Nanobody variants against a Fructobacillus head-tail connector protein

The nanobody covers a surface of the Fructobacillus head-tail connector protein where helices rich in aromatic side chains meet a loop bearing exposed leucines. All structures and binding outcomes here are computed predictions, not measurements.

Target sequence: MLVSIDKLKLSLRIDSSADDTLLTGYSTAAESYIKNAIGYDYDDFYTEERVKPLFTTAVIALASSYYTFRTSLSLVQSYPVDVAVESIIGQLRGEYVLFEEAKNADKSK

Starting nanobody: QLQLVESGGGLVQAGGSMRLSCAASRNIFGLLMYWHRQAPGKQRELVAKIFFDETFYADSVKGRFTISRDNTKNTVYLQMNSLKVEDTAVYYCAALDLLLNRLYWGQGTQVTVSS

Structure prediction before any mutation:
Amino acid sequence: MLVSIDKLKLSLRIDSSADDTLLTGYSTAAESYIKNAIGYDYDDFYTEERVKPLFTTAVIALASSYYTFRTSLSLVQSYPVDVAVESIIGQLRGEYVLFEEAKNADKSK
Amino acid sequence: QLQLVESGGGLVQAGGSMRLSCAASRNIFGLLMYWHRQAPGKQRELVAKIFFDETFYADSVKGRFTISRDNTKNTVYLQMNSLKVEDTAVYYCAALDLLLNRLYWGQGTQVTVSS
């Protein structure tokens, strides 16, 4: 798990440990969902200095929505995931392709 | 694009049991999955919701209905026990993708409970 639940708790204004197991699960699920949308064969992509802040932002946004909607019976999101998250995923898909090509070129050496 | 197809509906006598299935056209991991129903002349109402391991039920079905999911089959189930005539409705599967803010509906399956 690359994204600390401390950042998630700060975003949600949570200052207790009562939900730490739940929040860890949501953060892990959000990381997996987003990596599936971008690429998951080369995890070191997500630790790159240019990538990590964008990835972290997207993961926190999605995990926050998981937490907010876990008890809601509404079919309408009160706090929808920011449309910038879709833009982040789109940008990182493009960068992931270049990263993967560089990794494959290195393997051929 | 997600397609949802409900099955398993039909005619059942009061006190009986029935299991509905909702097959998804792709991976349902991380989606909020719902069963709703619409009785003749009434508005569509929530029956049950599942999100990861967390479930919620309308008061009218608590203790009688159980929602479950099998992510490897991309399928959500509704086990309905101790059926009542009041449970007669078209049952709809729904999925909410929180990332895309998209709500998807199935076409529905008829459940008819006879006295």
């Amino acid at each position: 798990m690359l994204v600390s639940i401390d950042k998630l708790k700060l975003s949600l204004r949570i200052d207790s440990s009562a939900d730490d197991t739940l929040l860890t699960g949501y953060s892990t699920a959000a990381e997996s969902y987003i990596k599936n949308a971008i690429g998951y064969d080369y995890d070191d992509f997500y630790t790159e200095e240019r990538v990590k802040p964008l990835f972290t932002t997207a993961v926190i946004a999605l995990a926050s929505s998981y937490y907010t909607f876990r008890t809601s019976l509404s079919l309408v999101q009160s706090y929808p995931v920011d449309v910038a998250v879709e833009s982040i995923i789109g940008q990182l898909r493009g960068e992931y392709v270049l990263f993967e090509e560089a990794k494959n070129a290195d393997k051929s050496k | 694009q997600l397609q949802l197809v409900e099955s398993g509906g039909g005619l059942v006598q009061a006190g009986g049991s029935m299991r509905l299935s909702c097959a998804a056209s792709r991976n349902i991991f991380g989606l909020l999955m719902y069963w709703h129903r619409q009785a003749p002349g009434k508005q569509r109402e929530l029956v049950a919701k599942i999100f990861f391991d967390e479930t919620f039920y309308a008061d009218s079905v608590k203790g009688r209905f159980t929602i479950s999911r099998d992510n490897t089959k991309n399928t959500v189930y509704l086990q309905m026990n101790s059926l009542k005539v009041e449970d007669t409705a078209v049952y709809y599967c729904a999925a909410l993708d929180l990332l895309l803010n998209r709500l998807y509906w199935g076409q529905g399956t008829q459940v008819t409970v006879s006295s």

Residues are numbered sequentially along each chain, not by an antibody scheme. Every change is made in the binder, and each design is compared with the parent sequence, meaning the best design up to that point.

1. Lys49→Leu replaces a CDR2 lysine that hydrogen-bonds to the backbone of target Phe69, Arg70 and Ser72. The change is predicted to hurt binding. No reliable pose emerges, probably because leucine has no amine to offer the backbone carbonyls.

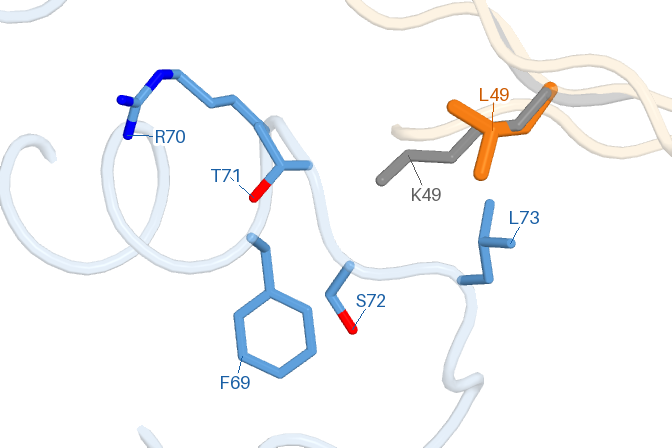
Lys49→Leu laid onto the parent's pose, with the old side chain gray, the new one orange and target Phe69 to Leu73 blue. In every panel, a dashed line is a polar contact in that particular model; a bond that most other predictions lack is treated as absent in the text.

2. Lys49→Tyr/Asp97→Trp replaces the same lysine and a CDR3 aspartate that hydrogen-bonds to target Tyr33. The pair makes for a worse binder in the prediction. The nanobody cannot be placed with confidence, and either lost polar contact could be responsible.

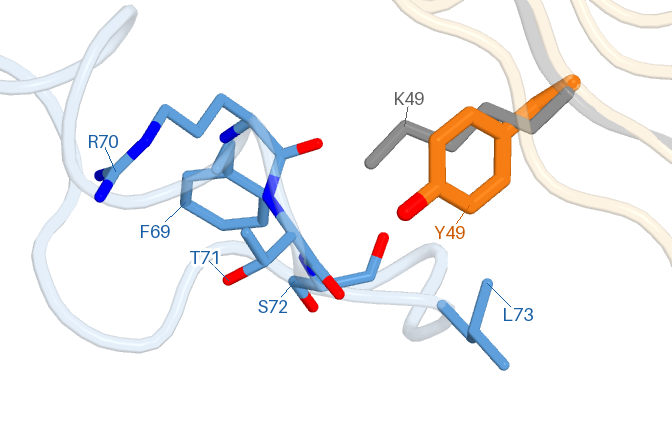
Lys49→Tyr laid onto the parent's pose, beside target Phe69 to Leu73.

3. Lys49→Phe/Leu99→Val alters the backbone-binding lysine and a CDR3 leucine resting on target Tyr33 and Ile89. When both enter the parent sequence, modelled binding is weakened. The pose is uncertain, and although the effects cannot be separated, phenylalanine cannot supply lysine's hydrogen bonds.

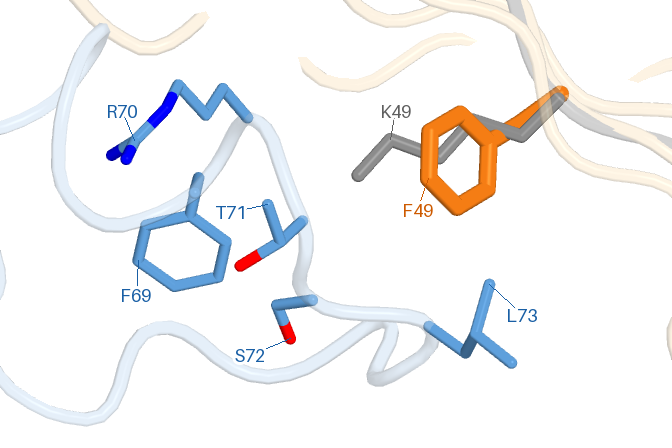
Lys49→Phe laid onto the parent's pose, near target Phe69, Arg70 and Ser72.

4. Phe51→Thr/Leu99→Phe changes a CDR2 ring lying against target Tyr26, Tyr66 and Arg70, plus the leucine on target Tyr33 and Ile89. The computed complex shows impaired binding. It has no dependable geometry, which could reflect lost aromatic packing at 51, crowding at 99, or both.

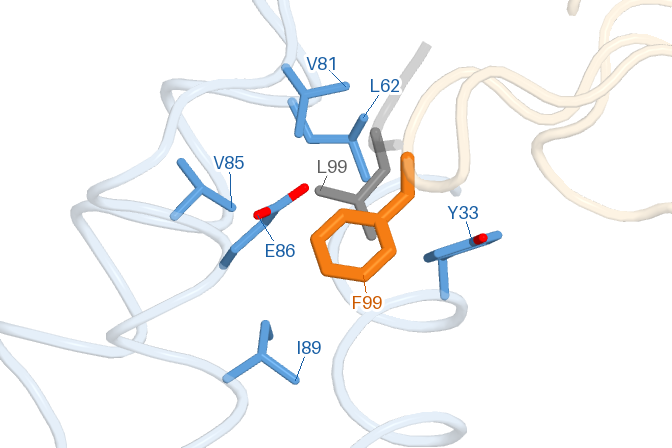
Leu99→Phe among target Tyr33, Leu62, Val85 and Ile89.

5. Leu98→Lys/Leu99→Val alters that leucine and its neighbour Leu98, which contacts target Ser65, Tyr66, Phe69 and Gln77 and hydrogen-bonds to Gln77 through its backbone. Affinity is expected to decrease. No convincing pose is found. Burying a charge among aromatic rings may be costly, though the shorter valine could also contribute.

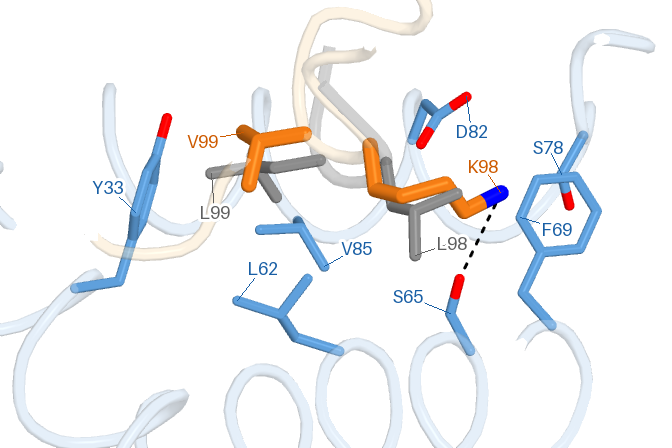
Leu98→Lys/Leu99→Val with target Tyr33, Leu62, Ser65 and Phe69.

6. Phe52→Ser/Phe56→Asn removes CDR2 rings, the first touching target Tyr26, Ala29 and Tyr66, the second target Arg70, Thr71 and Leu73. This neither helps nor hurts predicted binding, and the parent sequence stays. Ser52 finds no steady partner and Asn56 only brushes Arg70 and Thr71, while binder Phe51 loses Arg70 and Leu98 loses target Gln77. New contacts may compensate: binder Gly30 and Leu32 engage target Tyr66, and binder Phe29 reaches target Ser32.

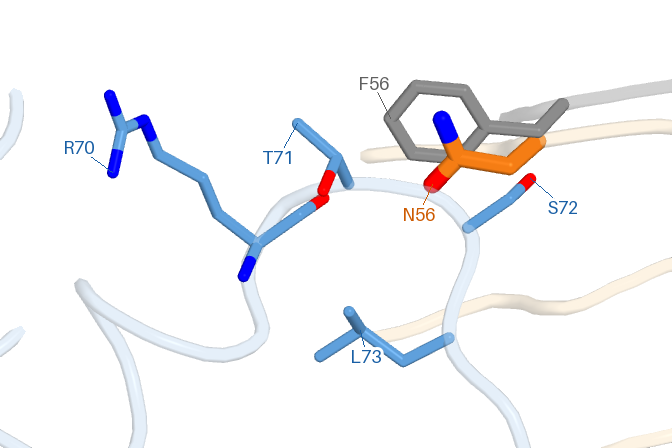
Phe56→Asn beside target Arg70 to Leu73.

7. Asn101→Thr replaces a CDR3 amide that hydrogen-bonds to target Gln77. It makes for a worse predicted binder. The docking becomes uncertain, perhaps because the short, branched threonine lacks the reach of an amide side chain.

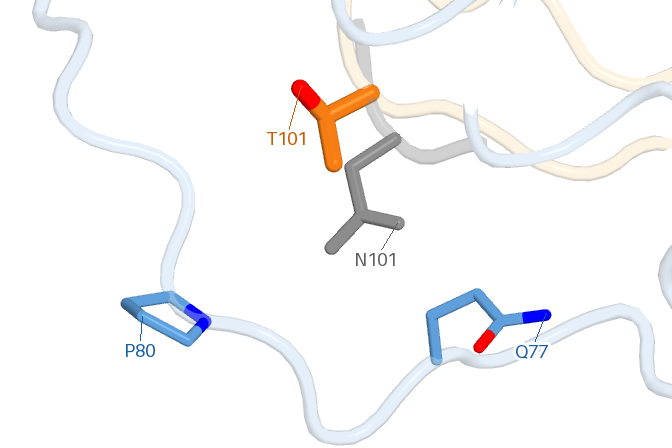
Asn101→Thr with target Gln77 and Pro80.

8. Tyr34→Gly deletes a CDR1 ring that lies against target Leu75. With this change in the parent sequence, computed binding is weakened. No trustworthy pose remains. Glycine probably leaves a gap beside Leu75 and may also loosen the nanobody's own fold.

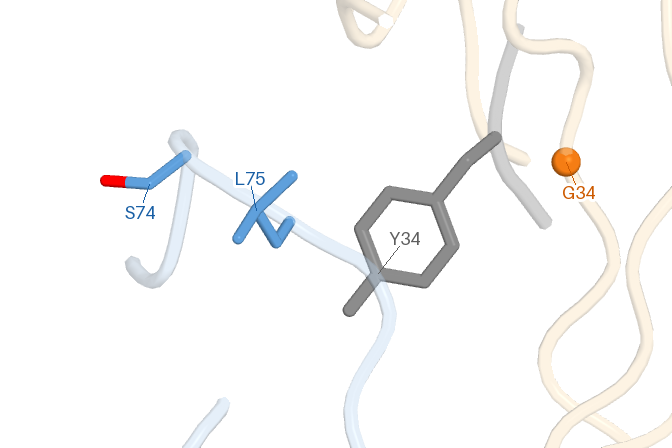
Tyr34→Gly with target Ser74 and Leu75.

9. Leu96→Ala shortens a CDR3 side chain in contact with target Phe69. Following the change, the modelled complex shows impaired binding. Its arrangement is unresolved, but a methyl group is plausibly too short to cover the ring from here.

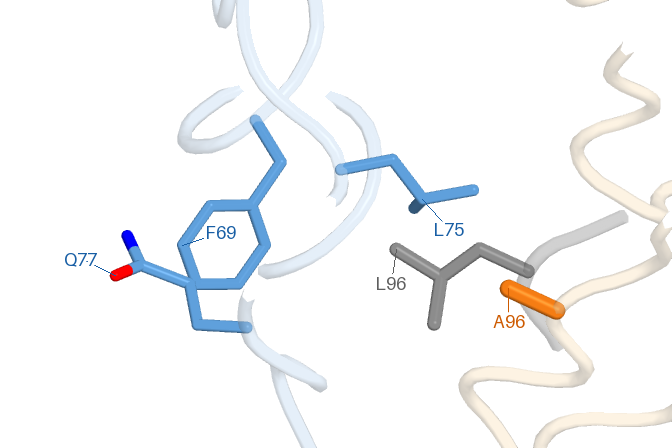
Leu96→Ala near target Phe69, Leu75 and Gln77.

10. Leu98→Ala trims the leucine seated among target Ser65, Tyr66, Phe69 and Gln77. Affinity is predicted to fall. The nanobody has no clear placement, and since this change comes alone, it suggests that leucine's nonpolar bulk matters here.

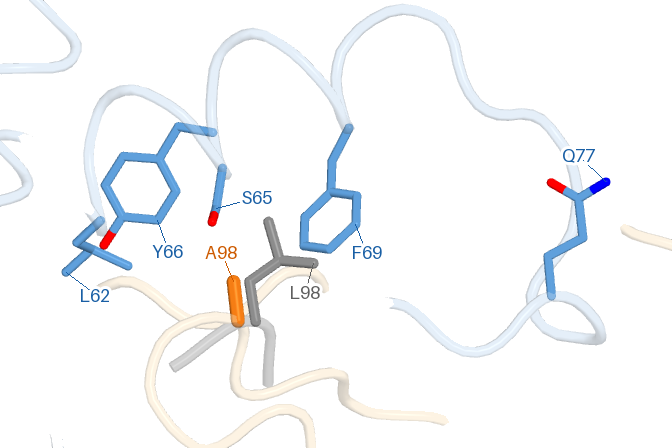
Leu98→Ala among target Ser65, Tyr66, Phe69 and Gln77.

11. Asp97→Phe replaces the hydrogen-bond partner of target Tyr33. The change hurts computed binding. No reliable pose results, and a likely reason is that a bulky ring cannot stand in for a small acceptor facing the tyrosine hydroxyl.

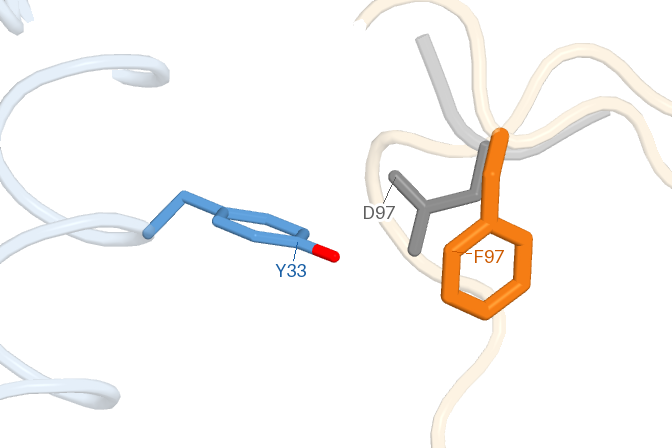
Asp97→Phe laid onto the parent's pose, beside target Tyr33.

12. Gly30→Thr/Asn101→Gln changes a CDR1 glycine that grazes target Tyr66 and the asparagine bonded to target Gln77. The prediction is an essentially unchanged binder, so neither is kept. Thr30 meets target Tyr33, while Gln101 lies against target Tyr79 and hydrogen-bonds to the backbone of Val81. Binder Asp97 and Leu99 gain packing, but Phe52 loses target Tyr66, and the bonds from Glu54 to target Tyr26 and Leu98 to Gln77 disappear. Gains and losses may cancel.

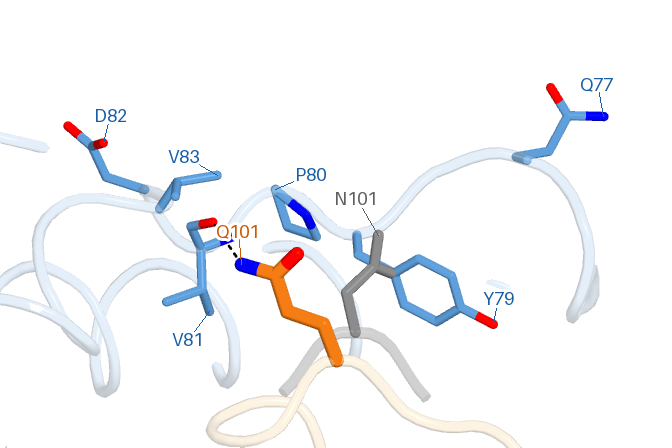
Asn101→Gln with target Gln77, Tyr79, Pro80 and Val81.

13. Leu96→His/Leu99→Val alters the leucine on target Phe69 and the one on target Tyr33 and Ile89. When the pair is introduced, predicted binding weakens. The pose is doubtful, and either added polarity at 96 or reduced reach at 99 could disturb the nonpolar packing.

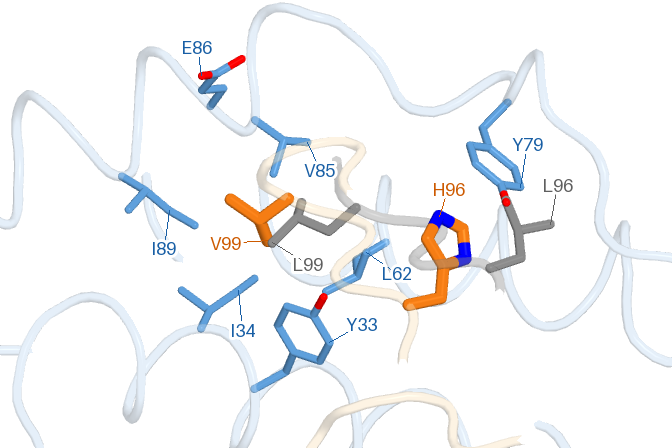
Leu96→His/Leu99→Val with target Tyr33, Leu62, Tyr79 and Ile89.

14. Leu100→Tyr replaces a CDR3 leucine that only skims target Glu86. The modelled complex shows greatly improved binding, and this design becomes the parent sequence. Tyr100 now rests against Glu86. Its longer, flat side chain with a polar tip probably suits this charged part of the helix better.

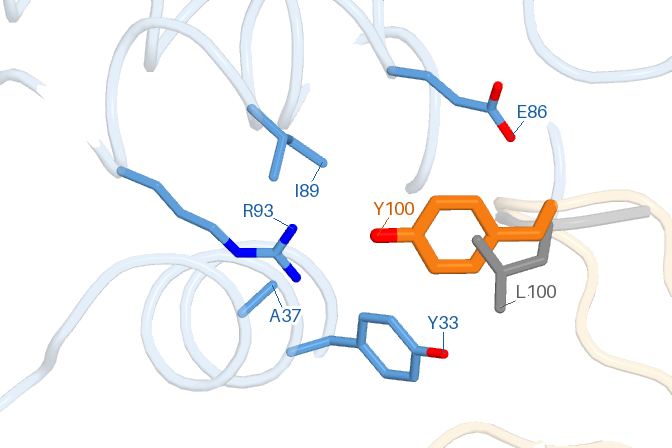
Leu100→Tyr among target Tyr33, Glu86, Ile89 and Arg93.

15. Phe29→Ile replaces a CDR1 ring that sits on target Ala29. Affinity is expected to increase, and the change is carried forward. Ile29 makes only glancing contact with target Ala29 and Tyr33, while binder Tyr100 gains packing against Tyr33 and Phe51 loses target Tyr26. The smaller residue may let CDR3 settle more closely.

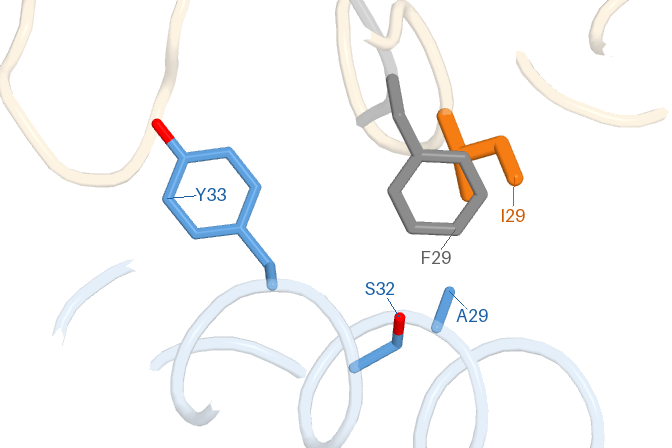
Phe29→Ile beside target Ala29, Ser32 and Tyr33.

16. Leu32→Thr changes a CDR1 leucine that now lightly touches target Phe69 and Ser72. It is predicted to hurt binding. Thr32 holds no lasting contact with the target, and its hydroxyl may be a poor match for the nonpolar ring of Phe69.

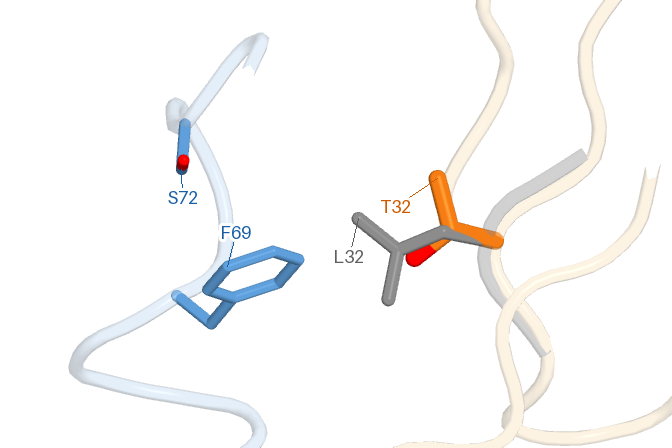
Leu32→Thr with target Phe69 and Ser72.

17. Phe56→Leu replaces a ring that, in this parent sequence, lies against target Leu73. It makes for a far worse binder in the prediction. Leu56 still contacts Leu73, while binder Tyr100 loses target Tyr33 and Phe51 regains target Tyr26. These shifts do not explain so large a drop, especially as design 6 tolerates asparagine here in a different background.

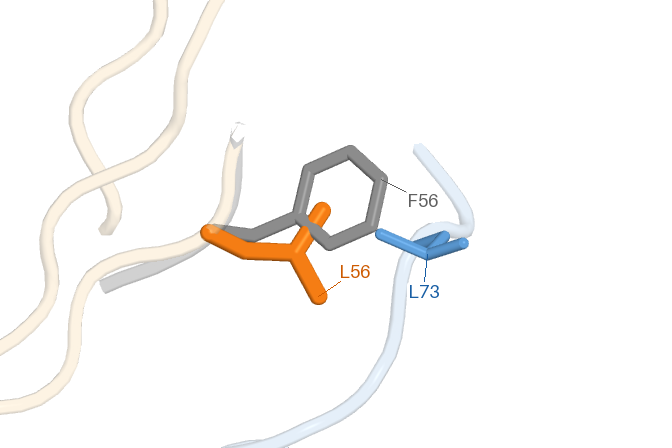
Phe56→Leu beside target Leu73.

18. Ile29→Val/Leu32→Ala shrinks CDR1 residues in marginal contact, the first with target Ala29 and Tyr33, the second with target Phe69 and Ser72. When both are introduced, computed binding improves, and both are kept. Val29 remains peripheral, whereas Ala32 and binder Phe51 and Leu96 now close around Phe69, and Asn101 loses its packing against target Gln77. Less bulk may permit a closer approach, but neither change can be credited alone.

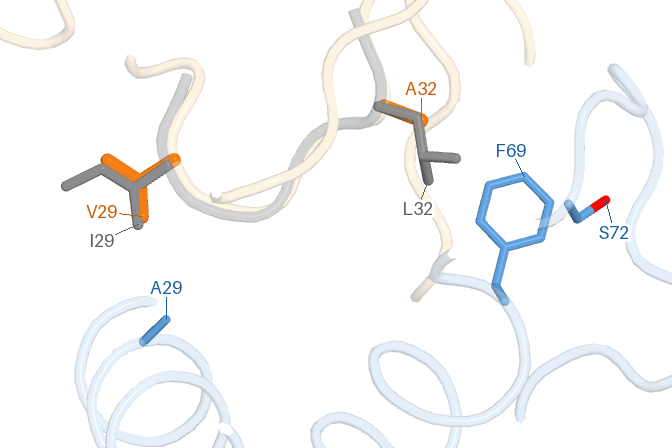
Ile29→Val/Leu32→Ala with target Ala29, Phe69 and Ser72.

19. Leu99→Gly removes a side chain nestled among target Tyr33, Leu62 and Ile89. The predicted complex shows impaired binding. Gly99 merely grazes target Tyr33, Leu62, Asp82 and Val85, and binder Asn101 picks up Asp82. That contact apparently cannot make up for the vacated hydrophobic patch and a more flexible loop.

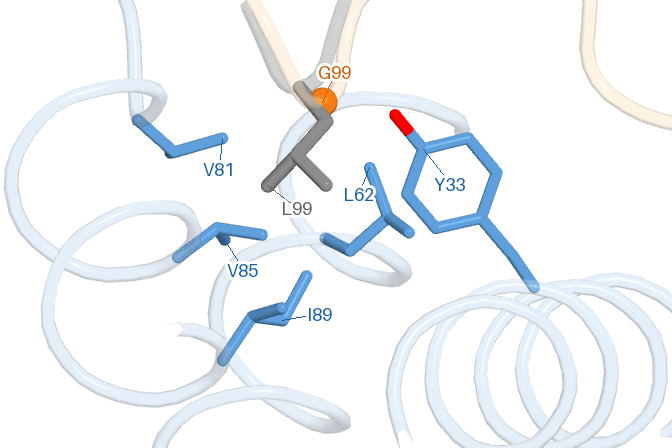
Leu99→Gly among target Tyr33, Leu62, Val85 and Ile89.

The best overall is design 18, which carries Phe29→Val/Leu32→Ala/Leu100→Tyr relative to the start. It is predicted to bind far better than the starting nanobody, with a confidently modelled interface.

Final sequence: QLQLVESGGGLVQAGGSMRLSCAASRNIVGLAMYWHRQAPGKQRELVAKIFFDETFYADSVKGRFTISRDNTKNTVYLQMNSLKVEDTAVYYCAALDLLYNRLYWGQGTQVTVSS

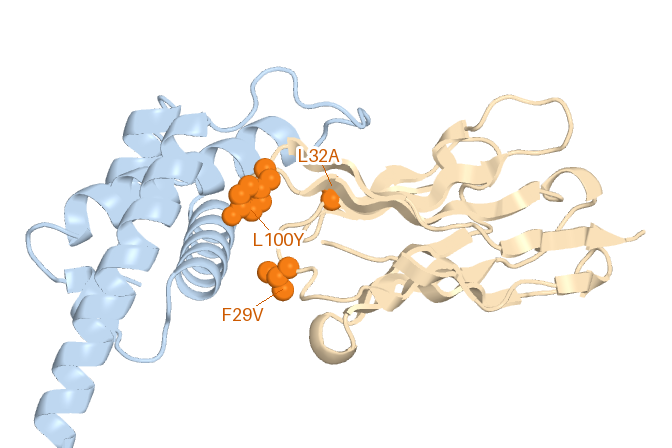
The whole final complex, with the target pale blue, the binder pale orange and side chains that differ from the start as orange spheres.

Against this target, the predictions favor a CDR3 with leucines at 96, 98 and 99, covering target Phe69, Tyr66 and the patch formed by Tyr33, Leu62 and Ile89. Binder Tyr100, lying against target Glu86 and Tyr33, gives the largest gain. Polar partners are also preferred at particular binder positions: Lys49 for the backbone of target Arg70 and Ser72, Asp97 for target Tyr33, and an amide at 101 for the loop around target Gln77.

The predictions also favor keeping binder Tyr34 and Phe56 against target Leu75 and Leu73, and probably Phe51 against target Tyr66 and Phe69, with small nonpolar residues at binder positions 29 and 32 taken together. The changes to avoid are hydrophobic replacements for Lys49 or Asp97, truncation of Tyr34 or the leucines at 96, 98 and 99, threonine at 32 or 101, and leucine at 56.